How does a small protein grip a surface where greasy side chains sit right beside charged ones? Covering nonpolar groups releases water and is usually favorable, but covering a charge or a backbone polar group has a cost unless a new partner replaces the water. The target here, a response regulator from the Rhizobium/Agrobacterium group, poses this problem along a helix and its neighboring strand and loops.

The target sequence, which may be one domain of the protein: MTEKPLHVLVAEKQALIAIEIEVVLTEVAGGKITVCLPRDMPLRLSETRYDVVLIDATIMPEQNRTRFDLIRSHDAGVVFLTSFDEVPGFNQPEPGFALLTKPFDEQRLLAAVFEAAANRDPMGTGSETKIKGNGADQGPNR

The starting design, a helical minibinder of 65 residues: LGGYTEAELIELIKEYIRAFFKSRGLPPPKTAEAMEAAARLVLSQVLESPEERRLFEEFLRRRAQ

A model of the two together, with the target as the first chain:
Amino acid sequence: MTEKPLHVLVAEKQALIAIEIEVVLTEVAGGKITVCLPRDMPLRLSETRYDVVLIDATIMPEQNRTRFDLIRSHDAGVVFLTSFDEVPGFNQPEPGFALLTKPFDEQRLLAAVFEAAANRDPMGTGSETKIKGNGADQGPNR
Amino acid sequence: LGGYTEAELIELIKEYIRAFFKSRGLPPPKTAEAMEAAARLVLSQVLESPEERRLFEEFLRRRAQ
């Protein structure tokens, strides 16, 4: 309540998982949580600003990339929900990217959300100076 | 799902939500309003998705045993 709340969009197909995420984030972070189906995500992004979007990863790398790029174009971080320890189309860390493996616990959910939010602009907020940080936070050694 | 009224389905879905959260080690939605909203979201998916319907029907089968 005393911290600045995150505004989070949960674009999850499975209602139970979306509700779980909403409950955890509301209870712990005091955040504003919006739930939608993945197909409605573009409309929600056009209607208001979000800090983070959680969305299921698919087996199609280009679909994952297209969704990531759309979300990032609205200045939101992305948490991909996945049943494996990978997201097709993403081989290395990227600004605003985080992965959360299902099943997840409260700690891992919170960590992924805060990581995606914090890393939206690793070289500086609202700046195009990211060139200097391209190797520091995104190297394969991380 | 035939044979249940909407009100009956909502109450069964609330049980389904509680069972899911218990299995996750998490508290369910805390207010009646939040639980009702959650149940209506799940109902819409059960009505629209054969996969979600099958999972809910499996819950009902296990509950009856």
């Amino acid at each position: 309540m005393t911290e600045k709340p995150l505004h989070v969009l949960v674009a999850e197909k499975q209602a139970l998982i979306a509700i779980e995420i909403e409950v955890v984030l509301t209870e712990v972070a005091g955040g504003k949580i919006t739930v939608c189906l993945p197909r409605d995500m573009p409309l929600r992004l056009s209607e208001t600003r979000y800090d983070v979007v959680l969305i299921d990863a698919t087996i199609m790398p280009e679909q994952n990339r297209t969704r990531f790029d759309l979300i990032r174009s609205h200045d939101a971080g992305v948490v991909f929900l996945t049943s494996f320890d990978e997201v097709p189309g993403f081989n290395q860390p990227e600004p605003g990217f985080a992965l959360l493996t299902k099943p997840f616990d409260e700690q891992r959910l919170l960590a992924a959300v805060f990581e995606a939010a914090a890393n939206r602009d690793p070289m500086g907020t609202g700046s195009e100076t990211k060139i200097k940080g391209n190797g520091a936070d995104q190297g394969p050694n991380r | 799902l035939g044979g249940y009224t909407e009100a009956e389905l909502i109450e069964l879905i609330k049980e389904y939500i509680r069972a899911f959260f218990k299995s996750r080690g998490l508290p369910p939605p805390k207010t009646a309003e939040a639980m009702e909203a959650a149940a209506r979201l799940v109902l819409s998916q059960v009505l629209e998705s054969p996969e979600e319907r099958r999972l809910f029907e499996e819950f009902l089968r296990r509950r009856a045993q």

Every structure here is predicted, and every change in binding is a computer model's assessment of that structure, with nothing measured. Each candidate makes one mutation in the binder and is compared with the best design so far.

Binder Tyr16, in the first helix, rests against target Leu16. What does p.Tyr16Glu do?

Prediction: The modelled interaction gets much weaker, and the candidate cannot be placed on the target with confidence. A likely reason is that a charged carboxylate makes a poor replacement for an aromatic ring beside leucine. The starting design stays.

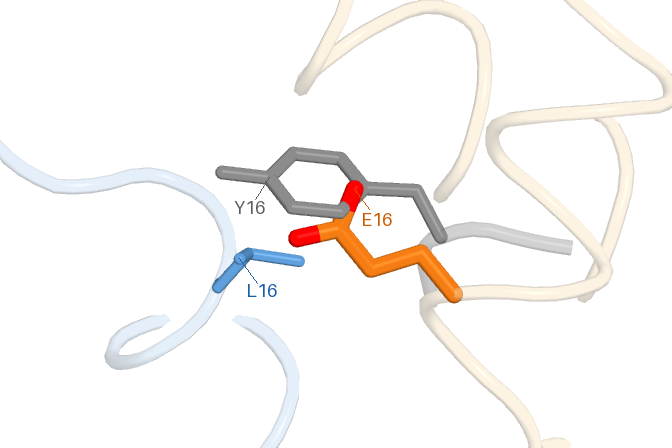
The p.Tyr16Glu candidate laid onto the earlier design's pose, with the old side chain gray, the new one orange and target Leu16 blue. Throughout, dashed lines are the polar contacts of just the one model drawn; a bond that most other predictions lack is treated as absent in the text.

In the binder's second helix, Val42 lies against target Ala15 and Leu16. How does p.Val42Arg fare?

Prediction: It underperforms badly in silico, and no reliable bound arrangement emerges. Arginine probably brings a charge onto a nonpolar patch that cannot compensate for the water it must shed. Valine is retained.

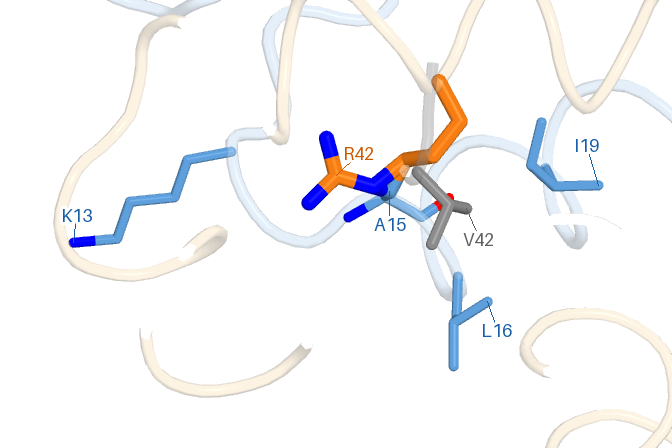
The site of p.Val42Arg, with target Lys13, Ala15, Leu16 and Ile19.

Binder Leu26, in the loop after the first helix, touches target Glu20 and Val24. Does moving its branch point with p.Leu26Ile matter?

Prediction: The score is essentially unchanged. Isoleucine still meets target Glu20 but no longer Val24, which suggests that the latter contact contributes little. The mutation is not carried forward.

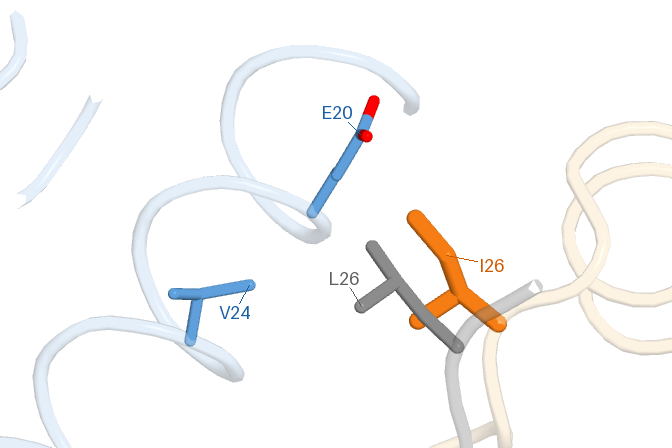
A close view of p.Leu26Ile beside target Glu20 and Val24.

What if binder Tyr16, which covers target Leu16, takes a larger ring through p.Tyr16Trp?

Prediction: Modelled binding stays about the same. Tryptophan lies against the same leucine. Taken with the glutamate result, this suggests that the position needs a broad nonpolar face, which either ring can supply. Tyrosine stays.

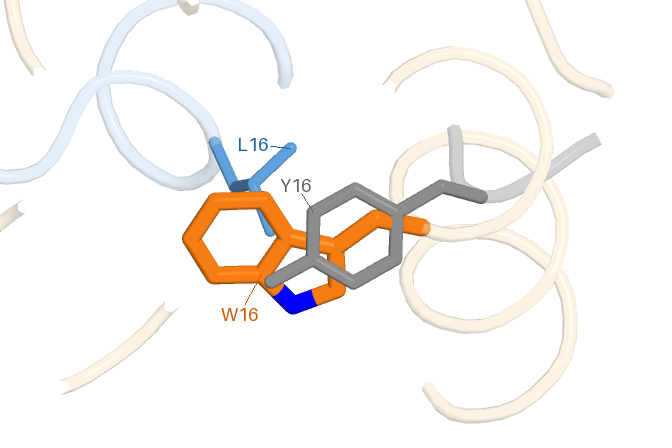
The mutation p.Tyr16Trp next to target Leu16.

Binder Phe20, in the first helix, also leans on target Leu16. What comes of adding a hydroxyl with p.Phe20Tyr?

Prediction: The mutation is predicted to boost binding greatly. Tyrosine keeps the leucine contact, and also touches target Glu20 and forms a hydrogen bond with it. It seems to suit the boundary between nonpolar and charged surface, offering its ring to one and its hydroxyl to the other. This candidate becomes the best design so far.

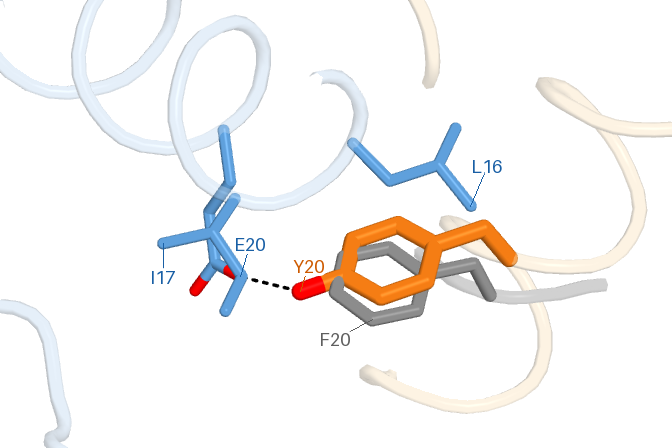
The site of p.Phe20Tyr, with target Leu16, Ile17 and Glu20.

In the binder's third helix, Glu52 lies against Gln14 in a target loop. What happens when p.Glu52Ser shortens it?

Prediction: The candidate is inferior by the score. Serine loses that contact and only grazes target Lys13, so it is probably too short to engage the loop. Glutamate is kept.

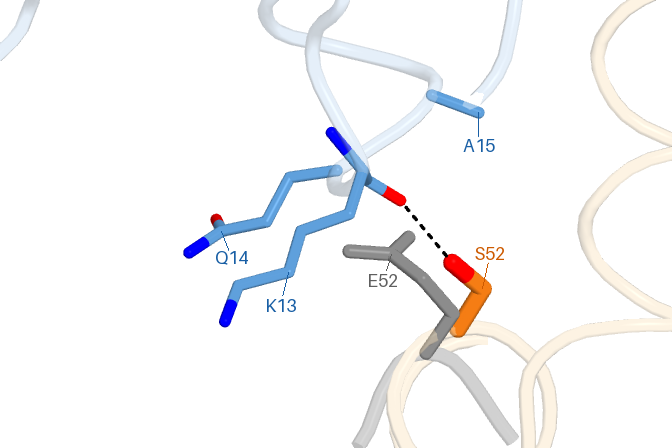
The mutation p.Glu52Ser near target Lys13, Gln14 and Ala15.

Binder Ile17, in the first helix, makes only glancing contact with target Leu16 and Ile19. What is the effect of p.Ile17Arg?

Prediction: Computed binding falls sharply. Arginine does settle against target Leu16, and binder Val42 picks up contact there too, while binder Pro29 loses target Val23. These shifts do not readily explain so large a drop; isoleucine may help support the binder's own fold. The mutation is dropped.

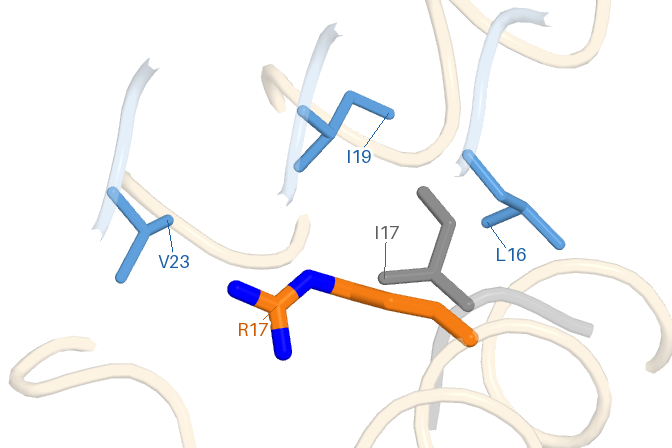
A close view of p.Ile17Arg with target Leu16, Ile19 and Val23.

Binder Leu41, in the second helix, currently touches target Ile19 and the strand residue Val35. How does p.Leu41Tyr compare?

Prediction: It outperforms leucine in silico by a wide margin. Tyrosine keeps both partners and adds target Ala15. Elsewhere, binder Arg24 gains packing against target Glu20, while binder Gln45 loses its hydrogen bond to the backbone of target Ala15. The larger ring plausibly fills the space between the target's helix and strand more fully. Tyr41 joins Tyr20 in the best design so far.

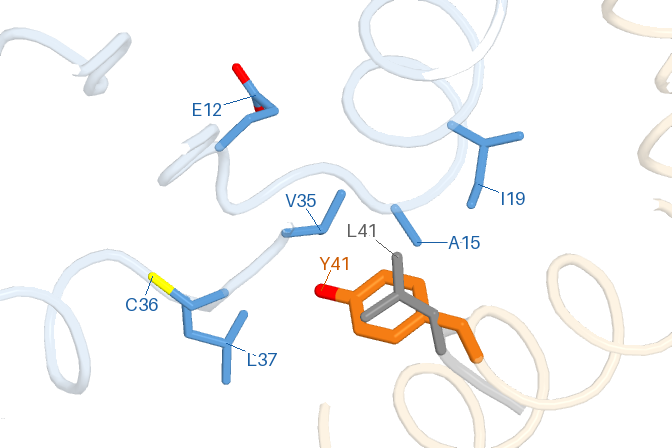
The site of p.Leu41Tyr, including target Ala15, Ile19, Val35 and Cys36.

In this updated design, binder Glu52 forms a hydrogen bond with the backbone of target Ala15. What does p.Glu52Ser do in this setting?

Prediction: The modelled interaction again gets weaker. The hydrogen bond disappears, and serine merely brushes target Lys13. Serine can form hydrogen bonds, but apparently lacks the reach to make this one. Glutamate remains.

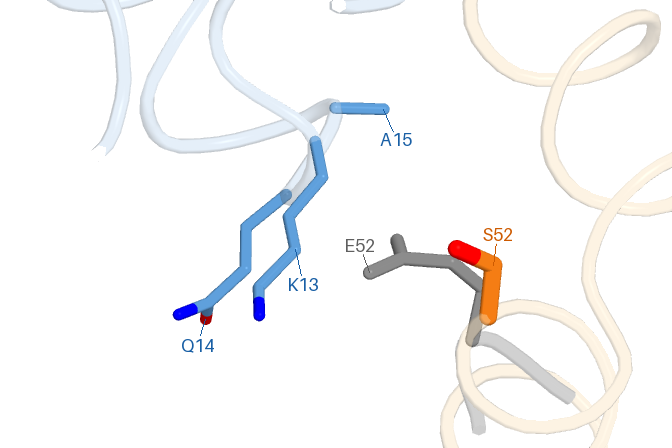
Target Lys13, Gln14 and Ala15 around p.Glu52Ser.

Binder Val42 now sits against target Ala15. How does a small polar side chain, introduced by p.Val42Ser, perform there?

Prediction: It is expected to diminish binding. Serine makes only faint contact with target Ala15, Leu16 and Ile19, and probably offers too little nonpolar surface to cover them. The design keeps valine.

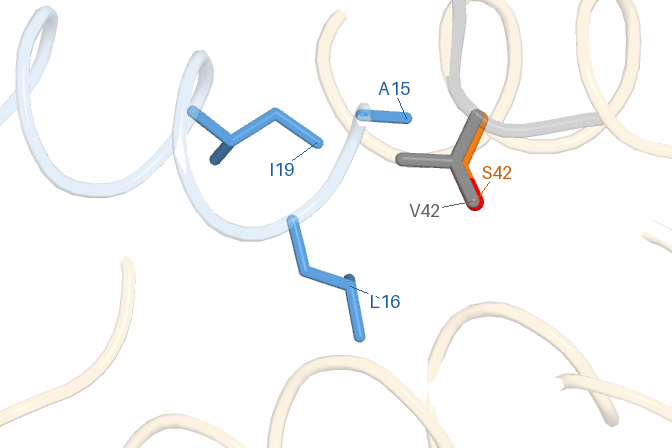
The mutation p.Val42Ser facing target Ala15, Leu16 and Ile19.

Binder Phe21, in the first helix, nestles among target Ile19, Glu20 and Val23. What does an added hydroxyl do here, in p.Phe21Tyr?

Prediction: The candidate is far inferior by the score, and its position on the target becomes uncertain. The ring may occupy a snug site with neither room nor a partner for a hydroxyl. The same chemical change can thus have opposite effects at adjacent positions. Phenylalanine stays.

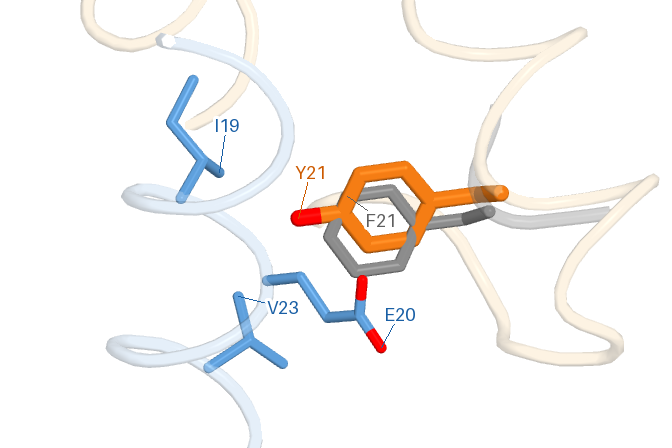
A close view of p.Phe21Tyr among target Ile19, Glu20 and Val23.

What if binder Glu52, hydrogen-bonded to the backbone of target Ala15, becomes aromatic through p.Glu52Tyr?

Prediction: A large loss of binding is predicted. Tyrosine lies against target Gln14 but lacks the backbone hydrogen bond, and binder Arg24 loses its packing against target Glu20. With serine also unfavorable, the position appears to prefer glutamate's combination of reach and hydrogen-bond acceptance. The mutation is set aside.

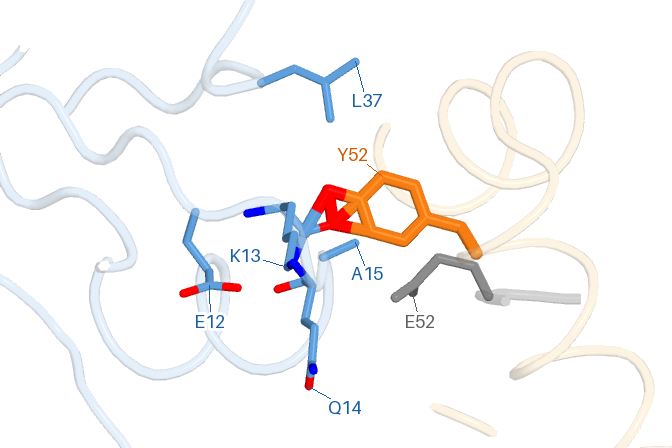
The site of p.Glu52Tyr, including target Lys13, Gln14 and Ala15.

Binder Arg24, in the first helix, presses against target Glu20, forms a salt bridge with it and donates a hydrogen bond to the backbone of target Phe104. What follows from p.Arg24Lys?

Prediction: Lysine underperforms in silico. It preserves the salt bridge but loses the packing and the backbone hydrogen bond. Charge alone seems insufficient, since arginine's flat, branched tip can address several partners at once. Arginine is retained.

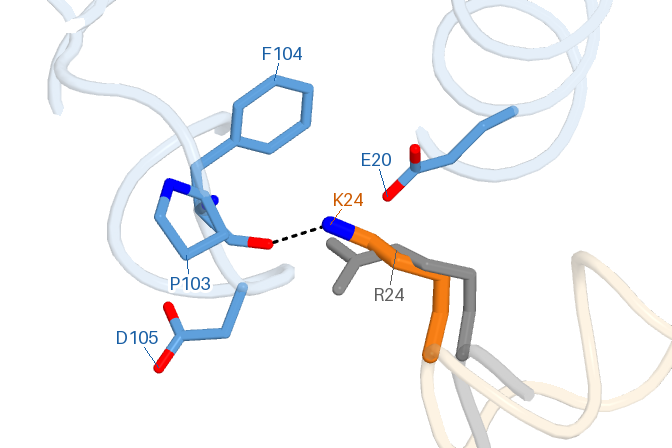
The mutation p.Arg24Lys with target Glu20, Pro103, Phe104 and Asp105.

Binder Tyr41 spans target Ala15, Ile19 and Val35. How does the design respond to p.Tyr41Val?

Prediction: The modelled interaction gets far weaker. Valine holds no consistent contact with the target. Alongside the comparison of leucine and tyrosine, this suggests that a side chain here needs reach as well as nonpolar character. Tyrosine remains.

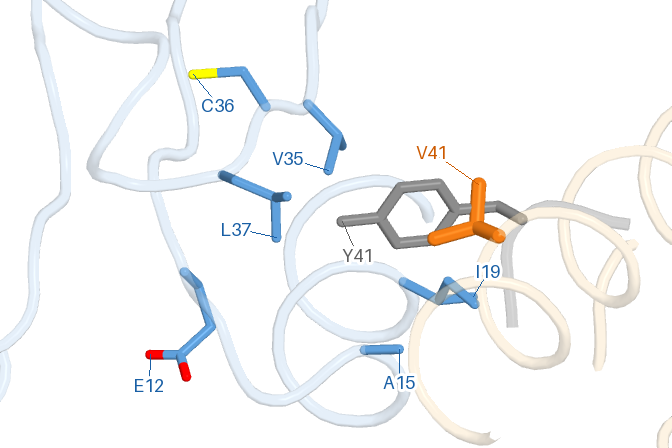
Target Ala15, Ile19, Val35 and Cys36 around p.Tyr41Val.

What happens if binder Val42, resting on target Ala15, is enlarged by p.Val42Tyr?

Prediction: The two designs come out about level. Tyrosine touches target Ala15, Leu16 and Ile19. Binder Lys30 also gains a hydrogen bond from its backbone to target Glu27, and binder Glu52 gains packing against target Ala15, yet the added contacts bring no clear benefit. Given the arginine and serine results, uncharged, largely nonpolar cover may be all this position needs. Valine stays.

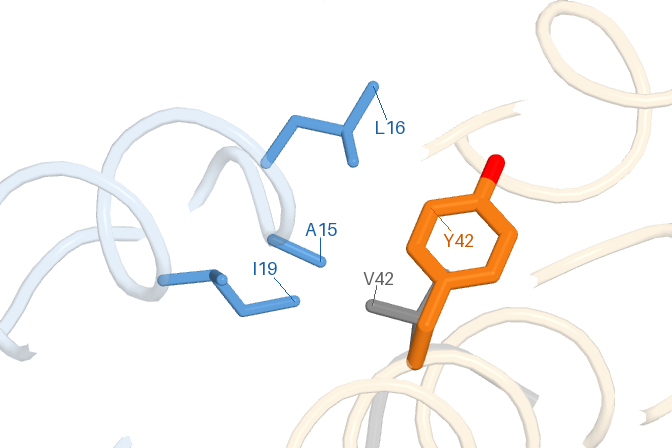
A close view of p.Val42Tyr with target Ala15, Leu16 and Ile19.

Binder Lys30, in the loop between the first two helices, lies against target Glu27. Does p.Lys30Arg make a difference?

Prediction: Computed binding hardly moves. Arginine makes the same contact, so either long, positive side chain seems to serve here, in contrast to binder position 24. The mutation is not adopted.

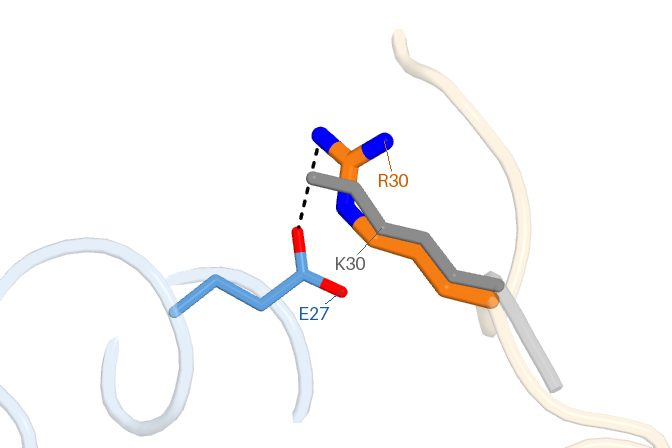
The mutation p.Lys30Arg beside target Glu27.

Binder Gln45, in the second helix, now touches target Ala15 and Leu37. What is the result of p.Gln45Val?

Prediction: The candidate is superior by the score. Valine keeps both contacts, and binder Tyr41 now touches target Cys36 and forms a hydrogen bond with its backbone, although binder Arg24 loses packing against target Glu20. Glutamine's earlier hydrogen bond is already gone, so a compact nonpolar residue probably suits these neighbors better and may let the tyrosine settle against the strand. Val45 enters the best design so far.

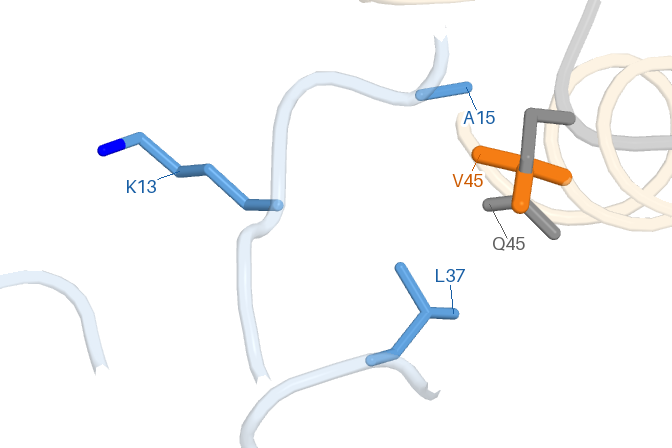
The site of p.Gln45Val, with target Lys13, Ala15 and Leu37.

Binder Glu48, in the second helix, forms a salt bridge with target Arg39. What does removing its charge with p.Glu48Ser do?

Prediction: The modelled interaction is about as strong as before. Serine forms hydrogen bonds with target Arg39 through its side chain and backbone, which may offset the lost salt bridge. Glutamate is kept.

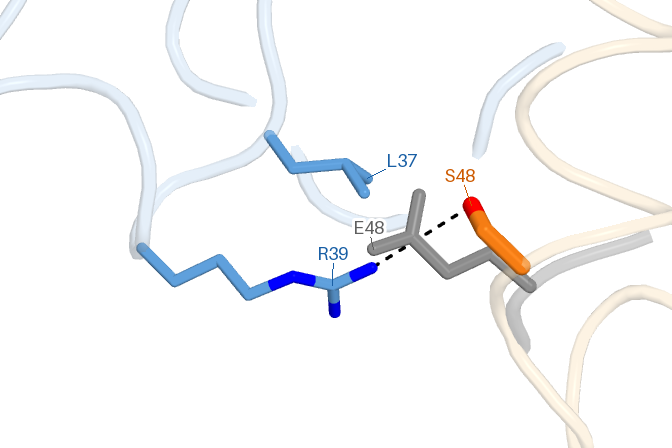
A close view of p.Glu48Ser near target Leu37 and Arg39.

The best design overall carries p.Phe20Tyr/p.Leu41Tyr/p.Gln45Val. It far outperforms the starting design in silico, and its interface is predicted with confidence.

Its sequence: LGGYTEAELIELIKEYIRAYFKSRGLPPPKTAEAMEAAARYVLSVVLESPEERRLFEEFLRRRAQ

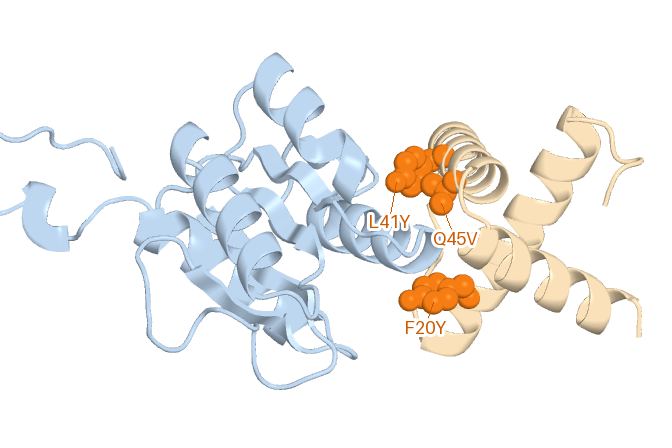
The whole final complex, with the target pale blue, the binder pale orange and the side chains that differ from the start as orange spheres.

The predictions favor a binder that covers the nonpolar ridge of target Ala15, Leu16, Ile19 and Val23 and meets the polar groups along its edges. On the binder's first helix, that means an aromatic ring at position 16, phenylalanine at 21, and tyrosine at 20, where the hydroxyl reaches target Glu20. On the second helix, it means tyrosine at 41 to stretch to target Val35 and Cys36, valine or tyrosine at 42, and a compact nonpolar residue such as valine at 45.

Around this core, the predictions favor binder Arg24, which links target Glu20 to the backbone of target Phe104, and binder Glu52, which meets the backbone of target Ala15. Binder positions 26, 30 and 48 tolerate the alternatives tried. The binder changes to avoid, by these predictions, are charged side chains at 16, 17 or 42, a hydroxyl on the ring at 21, lysine at 24, a short side chain at 41, serine at 42, and serine or tyrosine at 52.